Target, a nicotinamidase-related amidase from Micrococcaceae: MADQQQPTPTDHQQPVSGSGAHPDKGTGIAVVFIDLQKGFFEDPALQDNRELMVLESNRLAAMARAGGHEIVVVSTVHDRRRSTWTLKMLEDDQGFNFAGTEQASLLDGLELDAAVHVEKTRDSAFHGTSLAQRLRTMGVQRLVLAGVTAESCVSATGRDAFSHDFDVVYAREAIASSDSERGWRVVDESCESYRQTVLDRPDLERLLGTGQD

Starting minibinder, 92 residues: MLEELRRRIRALMDEMAELAREQPGGWGGAAAYHFRRRFPLRADLDLAELRRHLEYFRAYFEGRRADPESPYSPEYLDARLAEVEDALALAR

Structure prediction before any mutation:
């Protein structure tokens, strides 16, 4: 940090770091928490994971803060007037996670301390949102994805991230699935296709640089 | 028997949709969304699939009964659980 930024602006001739962002802008990593909302945890398949997901998400966020990485929170939020509804929601005449409701709010006990909040209406956090632009402005090249579910919003976001030229890591302990075997098979297929990685806590600690050398 | 189980599951889904329209915050709507996502209603569902639908409803109503933030009355939840248990007994 200091060595890279100690020189005056006249020392700005440093080679491009390969991020395409400002040389002195962050670490190039954002941790992205997806859909940690009360409405999603009404699903019995996720309900028992609620407390563990809060614990593991807080741990990951603490690693991100300690390493100086960006933290982004993504929430699914729909308009009661149906303007955001998917084809299936319209067909079923059933929405959820409406703006301003308790159902759309984050789980109690989360301490993510995110500087960036993004609302979405589709599985991918990139679809119809400002996420790609904001990540690029922050100099991000790599995403650490967390949240729910492995088989839907998390994997969809990871696949779109590839199309937006982001490297992707999936934070194993901070991702939940409604069907663990199937959910992780979906993620594994993306990892094979796009050279993305699933990391456990020890490897995440190394990646995020939380005091390890 | 399969037709009767389908009818009961559809009735539970219709009940949830009605309450979701009436409840502030759309409670029940997320369950209906998750249910359809995991168990698409098709005419060719076999007994095992129909049982999984009913087990999902049982888990949902039990979860709501244990949830202090739930907007549903205990009387309502007990009635729904009884309906689900009756249907599960039929599916045995």
């Amino acid at each position: 940090m200091a060595d890279q930024q100690q020189p005056t602006p006249t020392d700005h001739q440093q080679p491009v770091s390969g991020s395409g962002a400002h040389p002195d802008k962050g670490t190039g990593i954002a941790v992205v928490f997806i859909d940690l909302q009360k409405g999603f945890f009404e699903d019995p398949a996720l309900q028992d994971n609620r407390e563990l997901m809060v614990l593991e998400s807080n741990r990951l966020a603490a690693m991100a803060r300690a390493g100086g990485h960006e933290i982004v929170v993504v929430s699914t939020v729909h308009d009661r007037r149906r303007s955001t509804w998917t084809l299936k929601m319209l067909e079923d005449d059933q929405g959820f996670n409406f703006a301003g409701t308790e159902q759309a709010s984050l789980l109690d006990g989360l301490e993510l301390d995110a500087a960036v909040h993004v609302e979405k209406t589709r599985d991918s956090a990139f679809h119809g949102t400002s996420l790609a632009q904001r990540l690029r402005t922050m100099g991000v090249q790599r995403l650490v994805l967390a949240g729910v579910t492995a088989e839907s919003c998390v994997s969809a976001t990871g696949r779109d991230a590839f199309s937006h030229d982001f490297d992707v890591v999936y934070a194993r302990e901070a991702i939940a699935s409604s069907d663990s075997e199937r959910g992780w098979r979906v993620v594994d297929e993306s990892c094979e296709s796009y050279r993305q990685t699933v990391l456990d806590r020890p490897d995440l600690e190394r990646l995020l640089g939380t005091g390890q050398d | 028997m399969l037709e009767e189980l389908r009818r009961r599951i559809r009735a539970l889904m219709d009940e949830m949709a009605e309450l979701a329209r009436e409840q502030p915050g759309g409670w029940g709507g997320a369950a209906a969304y998750h249910f359809r996502r995991r168990f698409p209603l098709r005419a060719d569902l076999d007994l095992a699939e129909l049982r999984r639908h009913l087990e999902y409803f049982r888990a949902y109503f039990e979860g709501r009964r244990a949830d202090p933030e739930s907007p549903y009355s205990p009387e309502y939840l007990d009635a729904r659980l009884a309906e689900v248990e009756d249907a599960l007994a039929l599916a045995r």

The binder's second helix lies against target Gly39, Phe40 and Phe96, a nonpolar patch bordered by acidic Glu42, Asp43 and Asp92. Its third helix meets target Pro44 and Gln47, and the loop before the second helix reaches target Gln103. All structures and binding effects here are computed, not measured.

The first variant is H34G+R37Y, both in the second helix. Binder His34 hydrogen-bonds to the backbone of target Gly39 and rests against Phe40 and Asp43, while binder Arg37 grazes target Lys88, Asp123 and Ser152. The variant shows poorer predicted binding than the start. No reliable pose emerges. Glycine may leave a gap and loosen the helix, but its effect can't be separated from the tyrosine's.

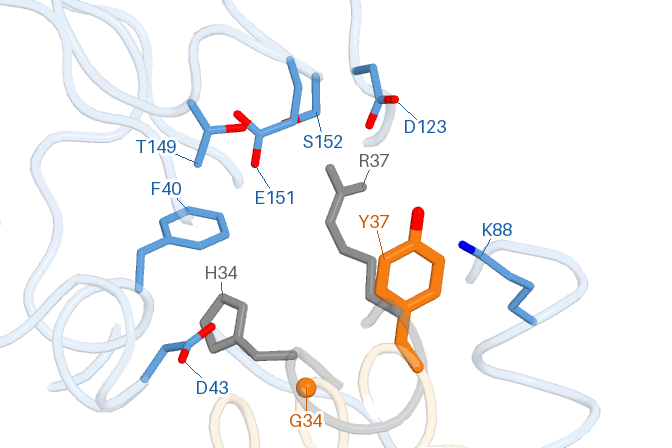
H34G+R37Y, with old side chains gray, new ones orange and target residues blue, including Phe40, Asp43, Lys88 and Asp123. The close-ups each come from a single predicted structure, whose polar contacts are dashed; a bond that most other predictions lack is treated as absent in the text.

H34F+Y56V changes the same histidine along with binder Tyr56, a third-helix residue that hydrogen-bonds to target Asp43 and leans on Pro44. Should the pair be adopted, the target is expected to be held about equally tightly, so the start stays. Binder Phe34 contacts target Phe40, Asp43 and Phe96, and binder Val56 keeps the contact with target Pro44. The original hydrogen bonds look replaceable, perhaps offset by this packing and a new salt bridge from binder Arg64 to target Glu42.

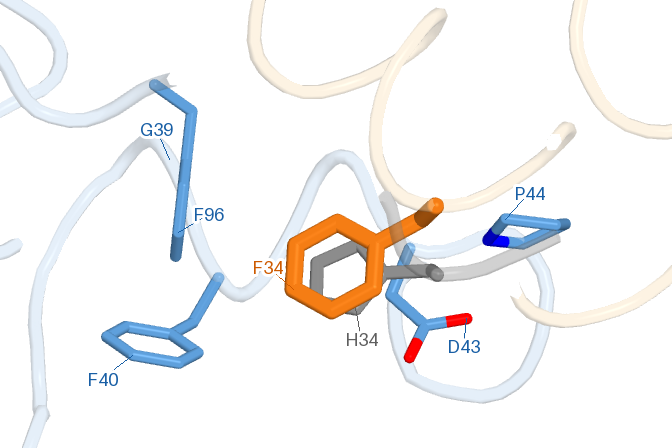
H34F beside target Gly39, Phe40, Asp43, Pro44 and Phe96.

In A17G+R38S, binder Ala17 in the first helix only brushes target Gln94, while binder Arg38 in the second hydrogen-bonds to target Ser178. The prediction places this variant far below the start. It yields no trustworthy pose, though serine probably lacks arginine's reach, and glycine may destabilize the first helix.

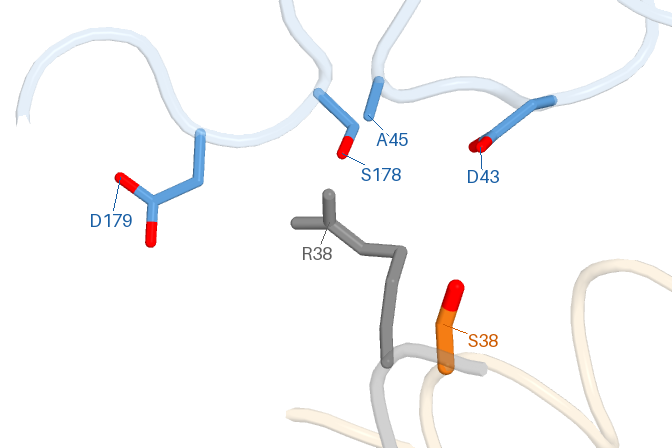
R38S with target Asp43, Ala45, Ser178 and Asp179.

G25S+R38V replaces that arginine together with binder Gly25, a loop residue at the fringe of target Thr101 and Gln103. In the model, this seems to hurt binding badly, and the pose is again uncertain. Both variants lacking binder Arg38 fall sharply, suggesting that a long, positive side chain suits the area around target Asp43 and Asp179, although neither isolates it.

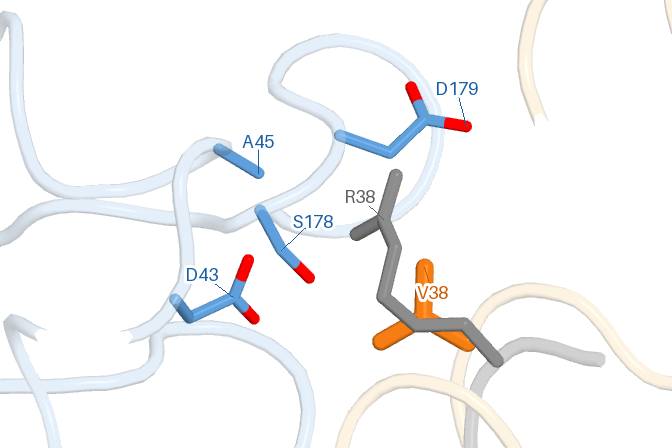
R38V with target Asp43, Ala45, Ser178 and Asp179.

Next is G29P+Y60R. Binder Gly29, early in the second helix, skims target Gln94, Gly95 and Phe96, and binder Tyr60 in the third lightly touches target Glu42 and Pro44. Once the pair is introduced, the predicted interaction weakens greatly, leaving no dependable structure. Proline could distort a close backbone approach, or arginine could be a poor stand-in for a ring beside target Pro44.

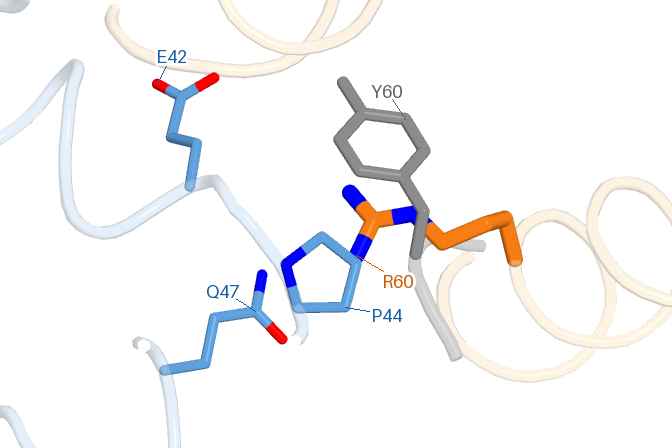
Y60R near target Glu42, Pro44 and Gln47.

A17L+R37Q changes two marginal contacts, binder Ala17 by target Gln94 and binder Arg37 by target Lys88. The variant shows poorer computed binding. Binder Gln37 lies against target Lys88 and hydrogen-bonds to it, binder Leu17 stays peripheral, and binder Ala30 loses target Gly39. That loss may matter, but the contacts don't clearly explain the decline.

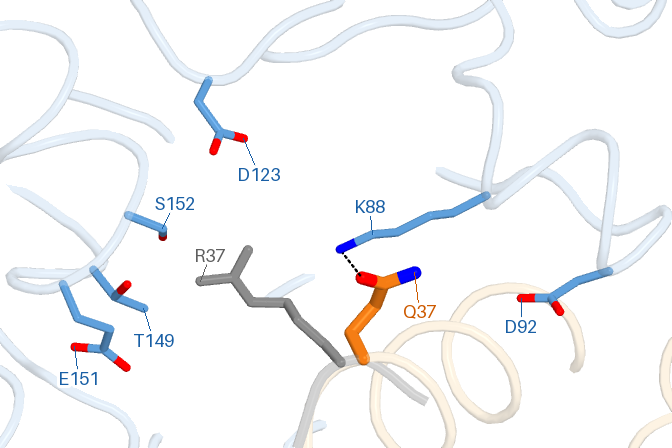
R37Q among target Lys88, Asp92, Asp123 and Ser152.

A32S+R36Q alters the second helix where binder Ala32 sits against target Gln94 and binder Arg36 against target Asp92. Should it be adopted, the target is predicted to be held more weakly. Each new side chain hydrogen-bonds to its predecessor's partner, and binder Ala17 gains target Gln94, but binder Ala30 again loses target Gly39. Exposed hydrogen bonds compete with water, so they may not repay the loss of a positive charge beside an aspartate.

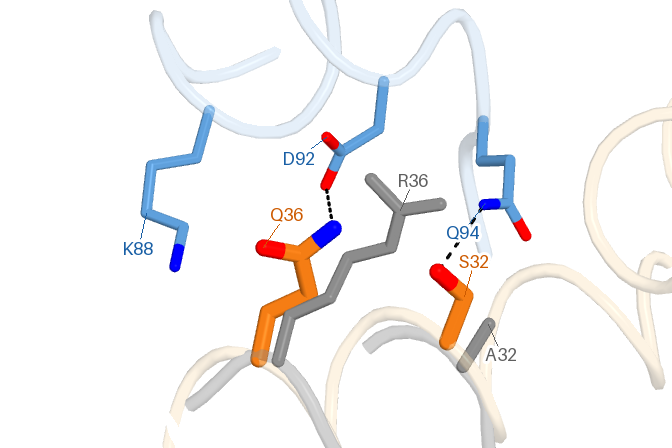
A32S+R36Q facing target Lys88, Asp92 and Gln94.

R37Y+Y56H replaces binder Arg37, loosely placed by target Lys88, and binder Tyr56, which engages target Asp43 and Pro44. Modelling places it far below the start, without a credible pose. Both variants with tyrosine at binder position 37 lack one, so the ring may be too bulky there, though the histidine could contribute.

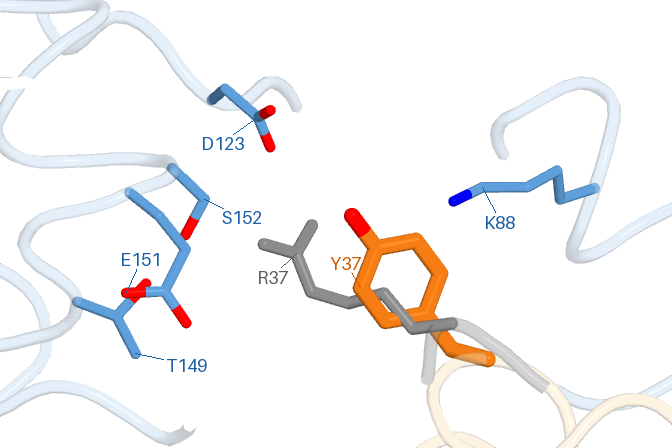
R37Y with target Lys88, Asp123, Thr149, Glu151 and Ser152.

E18R+Q23S involves binder Glu18 in the first helix and Gln23 in the following loop, neither in steady contact with the target. By the prediction, it seems to help binding, and it becomes the best design so far. The backbone of binder Ser23 hydrogen-bonds to target Arg80, while binder Arg18 finds no lasting partner. Binder Ala30 gains target Phe40 and binder Arg64 gains target Glu42, although contacts with target Asp43 and Gln94 are lost. The loop may settle differently, but neither substitution can be credited alone.

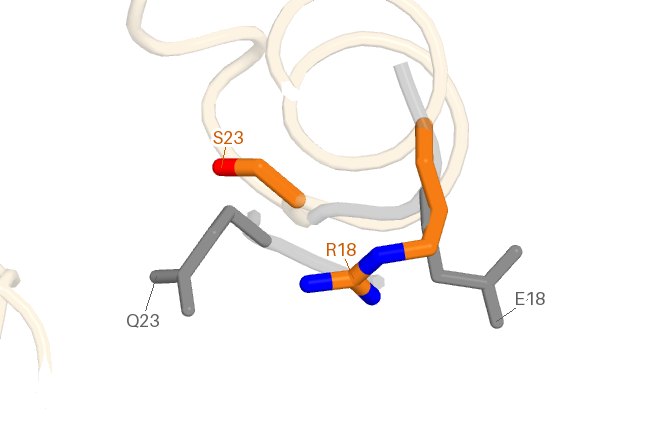
E18R+Q23S, with no target residue near enough to draw.

On that background, S23L+A31L changes binder Ser23, with its backbone bond to target Arg80, and binder Ala31, which grazes target Gly39, Glu42 and Asp43 from the second helix. Once the leucines are introduced, the modelled interaction weakens. The pose shifts, with binder Leu23 just reaching target Gln94 and binder Leu31 making no steady contact. Backbone bonds to target Arg80 and Glu42 give way to others with Gln94 and Gln103, suggesting that the added bulk displaces the binder.

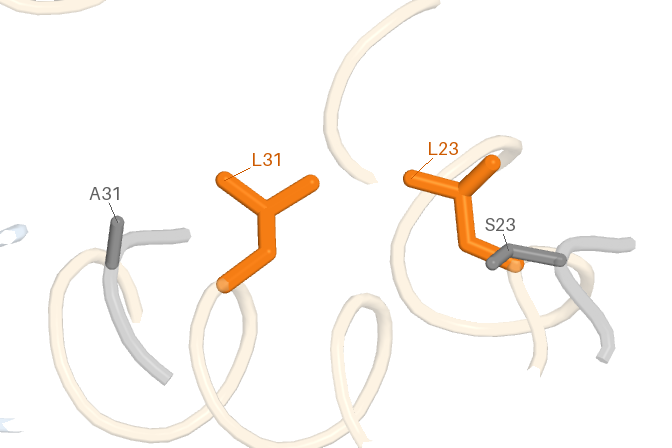
S23L+A31L, with the old binder laid onto the new pose and no target residue close enough to draw.

R10E+F39H changes binder Arg10 in the first helix and Phe39 in the loop after the second, both without stable target contacts. The variant shows better predicted binding and is carried forward. Neither new residue engages the target. Elsewhere, binder Gly25 bonds backbone to backbone with target Gln103, binder Tyr60 hydrogen-bonds to target Glu42, and binder Ala32 regains target Gln94, while the loop's bonds to target Arg80 disappear. The benefit is presumably indirect.

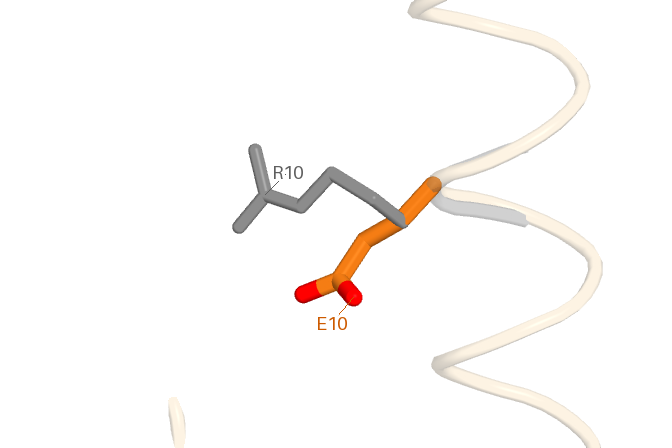
R10E, with the old binder overlaid on the new pose and no target residue within drawing range.

In A31Y+D67E, binder Ala31 by now rests on target Asp43, and binder Asp67, in the loop after the third helix, forms a salt bridge with target Arg50. Should these be adopted, the target is expected to be held more weakly than by the best design so far. Binder Tyr31 reaches target Asp43 and Pro44, but binder Tyr56 loses that proline, and binder Glu67 fails to keep the salt bridge. Glutamate has the same charge, so its extra length may spoil the geometry.

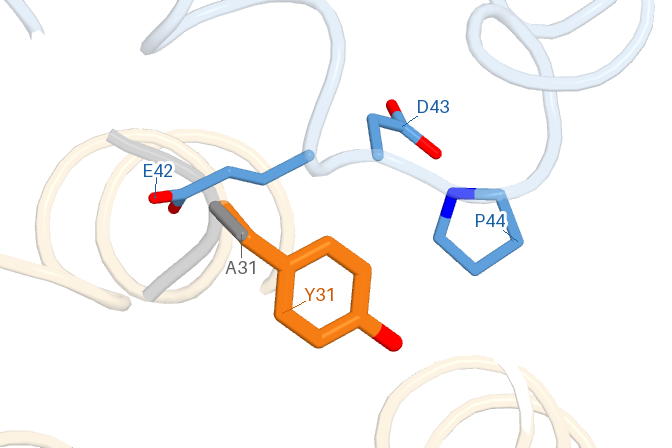
A31Y against target Glu42, Asp43 and Pro44.

D46N+R64Q pairs binder Asp46, a loop residue with no steady partner, with binder Arg64, which lies along target Glu42 and hydrogen-bonds to Gln47 from the third helix. The calculation places it below the best design so far. Binder Gln64 hardly reaches either partner, binder Asn46 remains unengaged, and the bond from binder Gly25 to target Gln103 is lost. Arginine's length and charge probably suit this acidic edge.

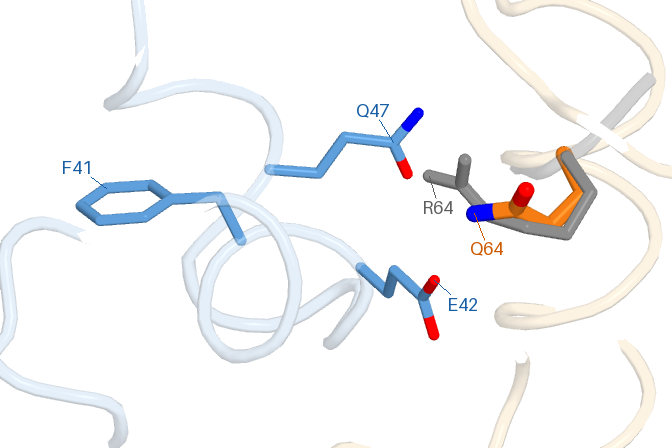
R64Q beside target Phe41, Glu42 and Gln47.

M13Q+R37L replaces binder Met13, which brushes target Gln94 from the first helix, and binder Arg37, now salt-bridged to target Asp123. In the model, this seems to help binding, and both substitutions are kept. Binder Leu37 nestles against target Lys88, binder Gln13 stays marginal, and binder Tyr56 loses target Pro44. A medium-sized nonpolar residue may suit lysine's hydrocarbon stem better than polar glutamine or bulky tyrosine does, though each came with another substitution.

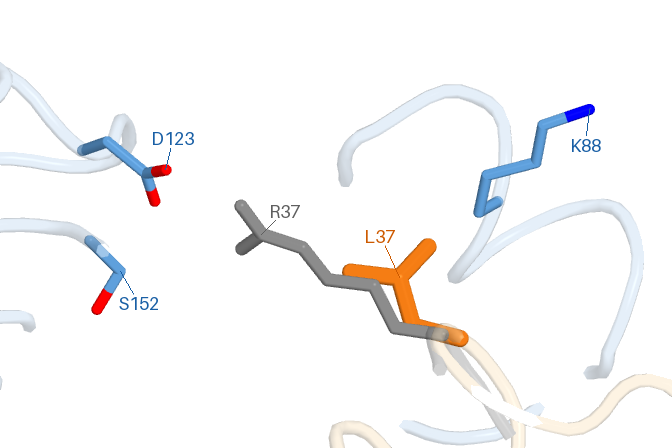
R37L with target Lys88, Asp123 and Ser152.

E22Q+E69Y changes binder Glu22, in the first helix without a steady contact, and binder Glu69, a loop residue near the like charge of target Asp108. Once they are introduced, the predicted interaction weakens greatly. Neither new residue holds a target contact. Removing an apparent repulsion would normally help, and the contacts don't explain this result.

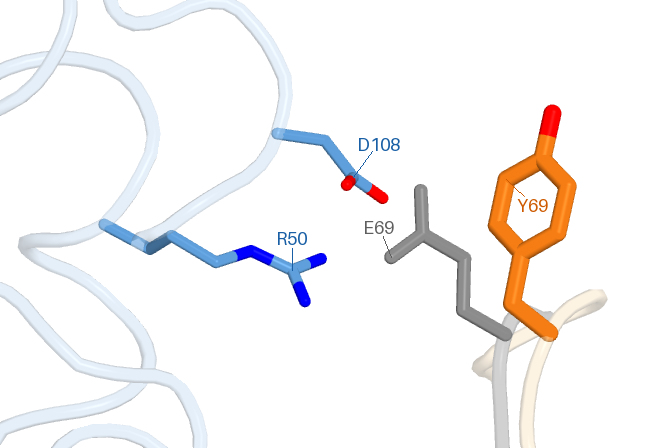
E69Y with target Arg50 and Asp108.

The best design overall carries R10E+M13Q+E18R+Q23S+R37L+F39H. It is predicted to bind far better than the start, with a confidently modelled interface.

Its sequence: MLEELRRRIEALQDEMARLARESPGGWGGAAAYHFRLRHPLRADLDLAELRRHLEYFRAYFEGRRADPESPYSPEYLDARLAEVEDALALAR

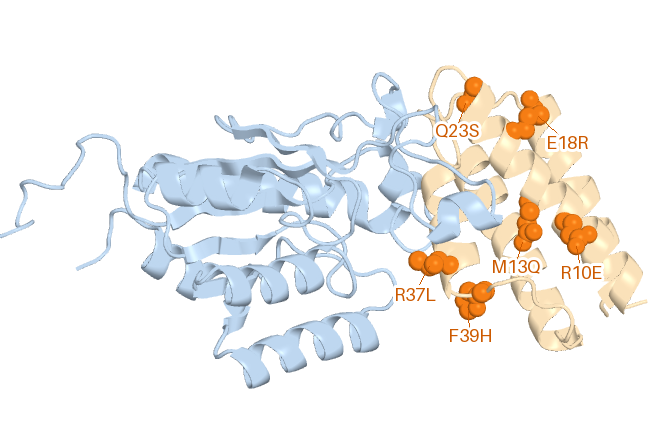
The whole final complex, target pale blue and binder pale orange, with side chains that differ from the start as orange spheres.

For this target, the predictions favor a second helix with small residues at binder positions 30 to 32 and rings at 33 and 34, covering target Phe40, Met89 and Phe96. Histidine or phenylalanine appears acceptable at 34. They also favor binder Leu37 against target Lys88, and binder Ala59 and Tyr60 over target Pro44. Around that core, they prefer complementary charges: binder Arg36 by target Asp92, binder Arg64 by target Glu42, and binder Asp67 by target Arg50. Binder Arg38 seems worth keeping too, despite having no steady contact in the final model. The first helix and its loop add backbone hydrogen bonds to target Glu42, Arg80, Gln94 and Gln103.

Since every substitution came paired, the cautions are inferences. The predictions disfavor new glycine or proline in the binder's helices, bulky residues at 31, tyrosine at 37 or 69, and trading the arginines at 36 and 64 for glutamine.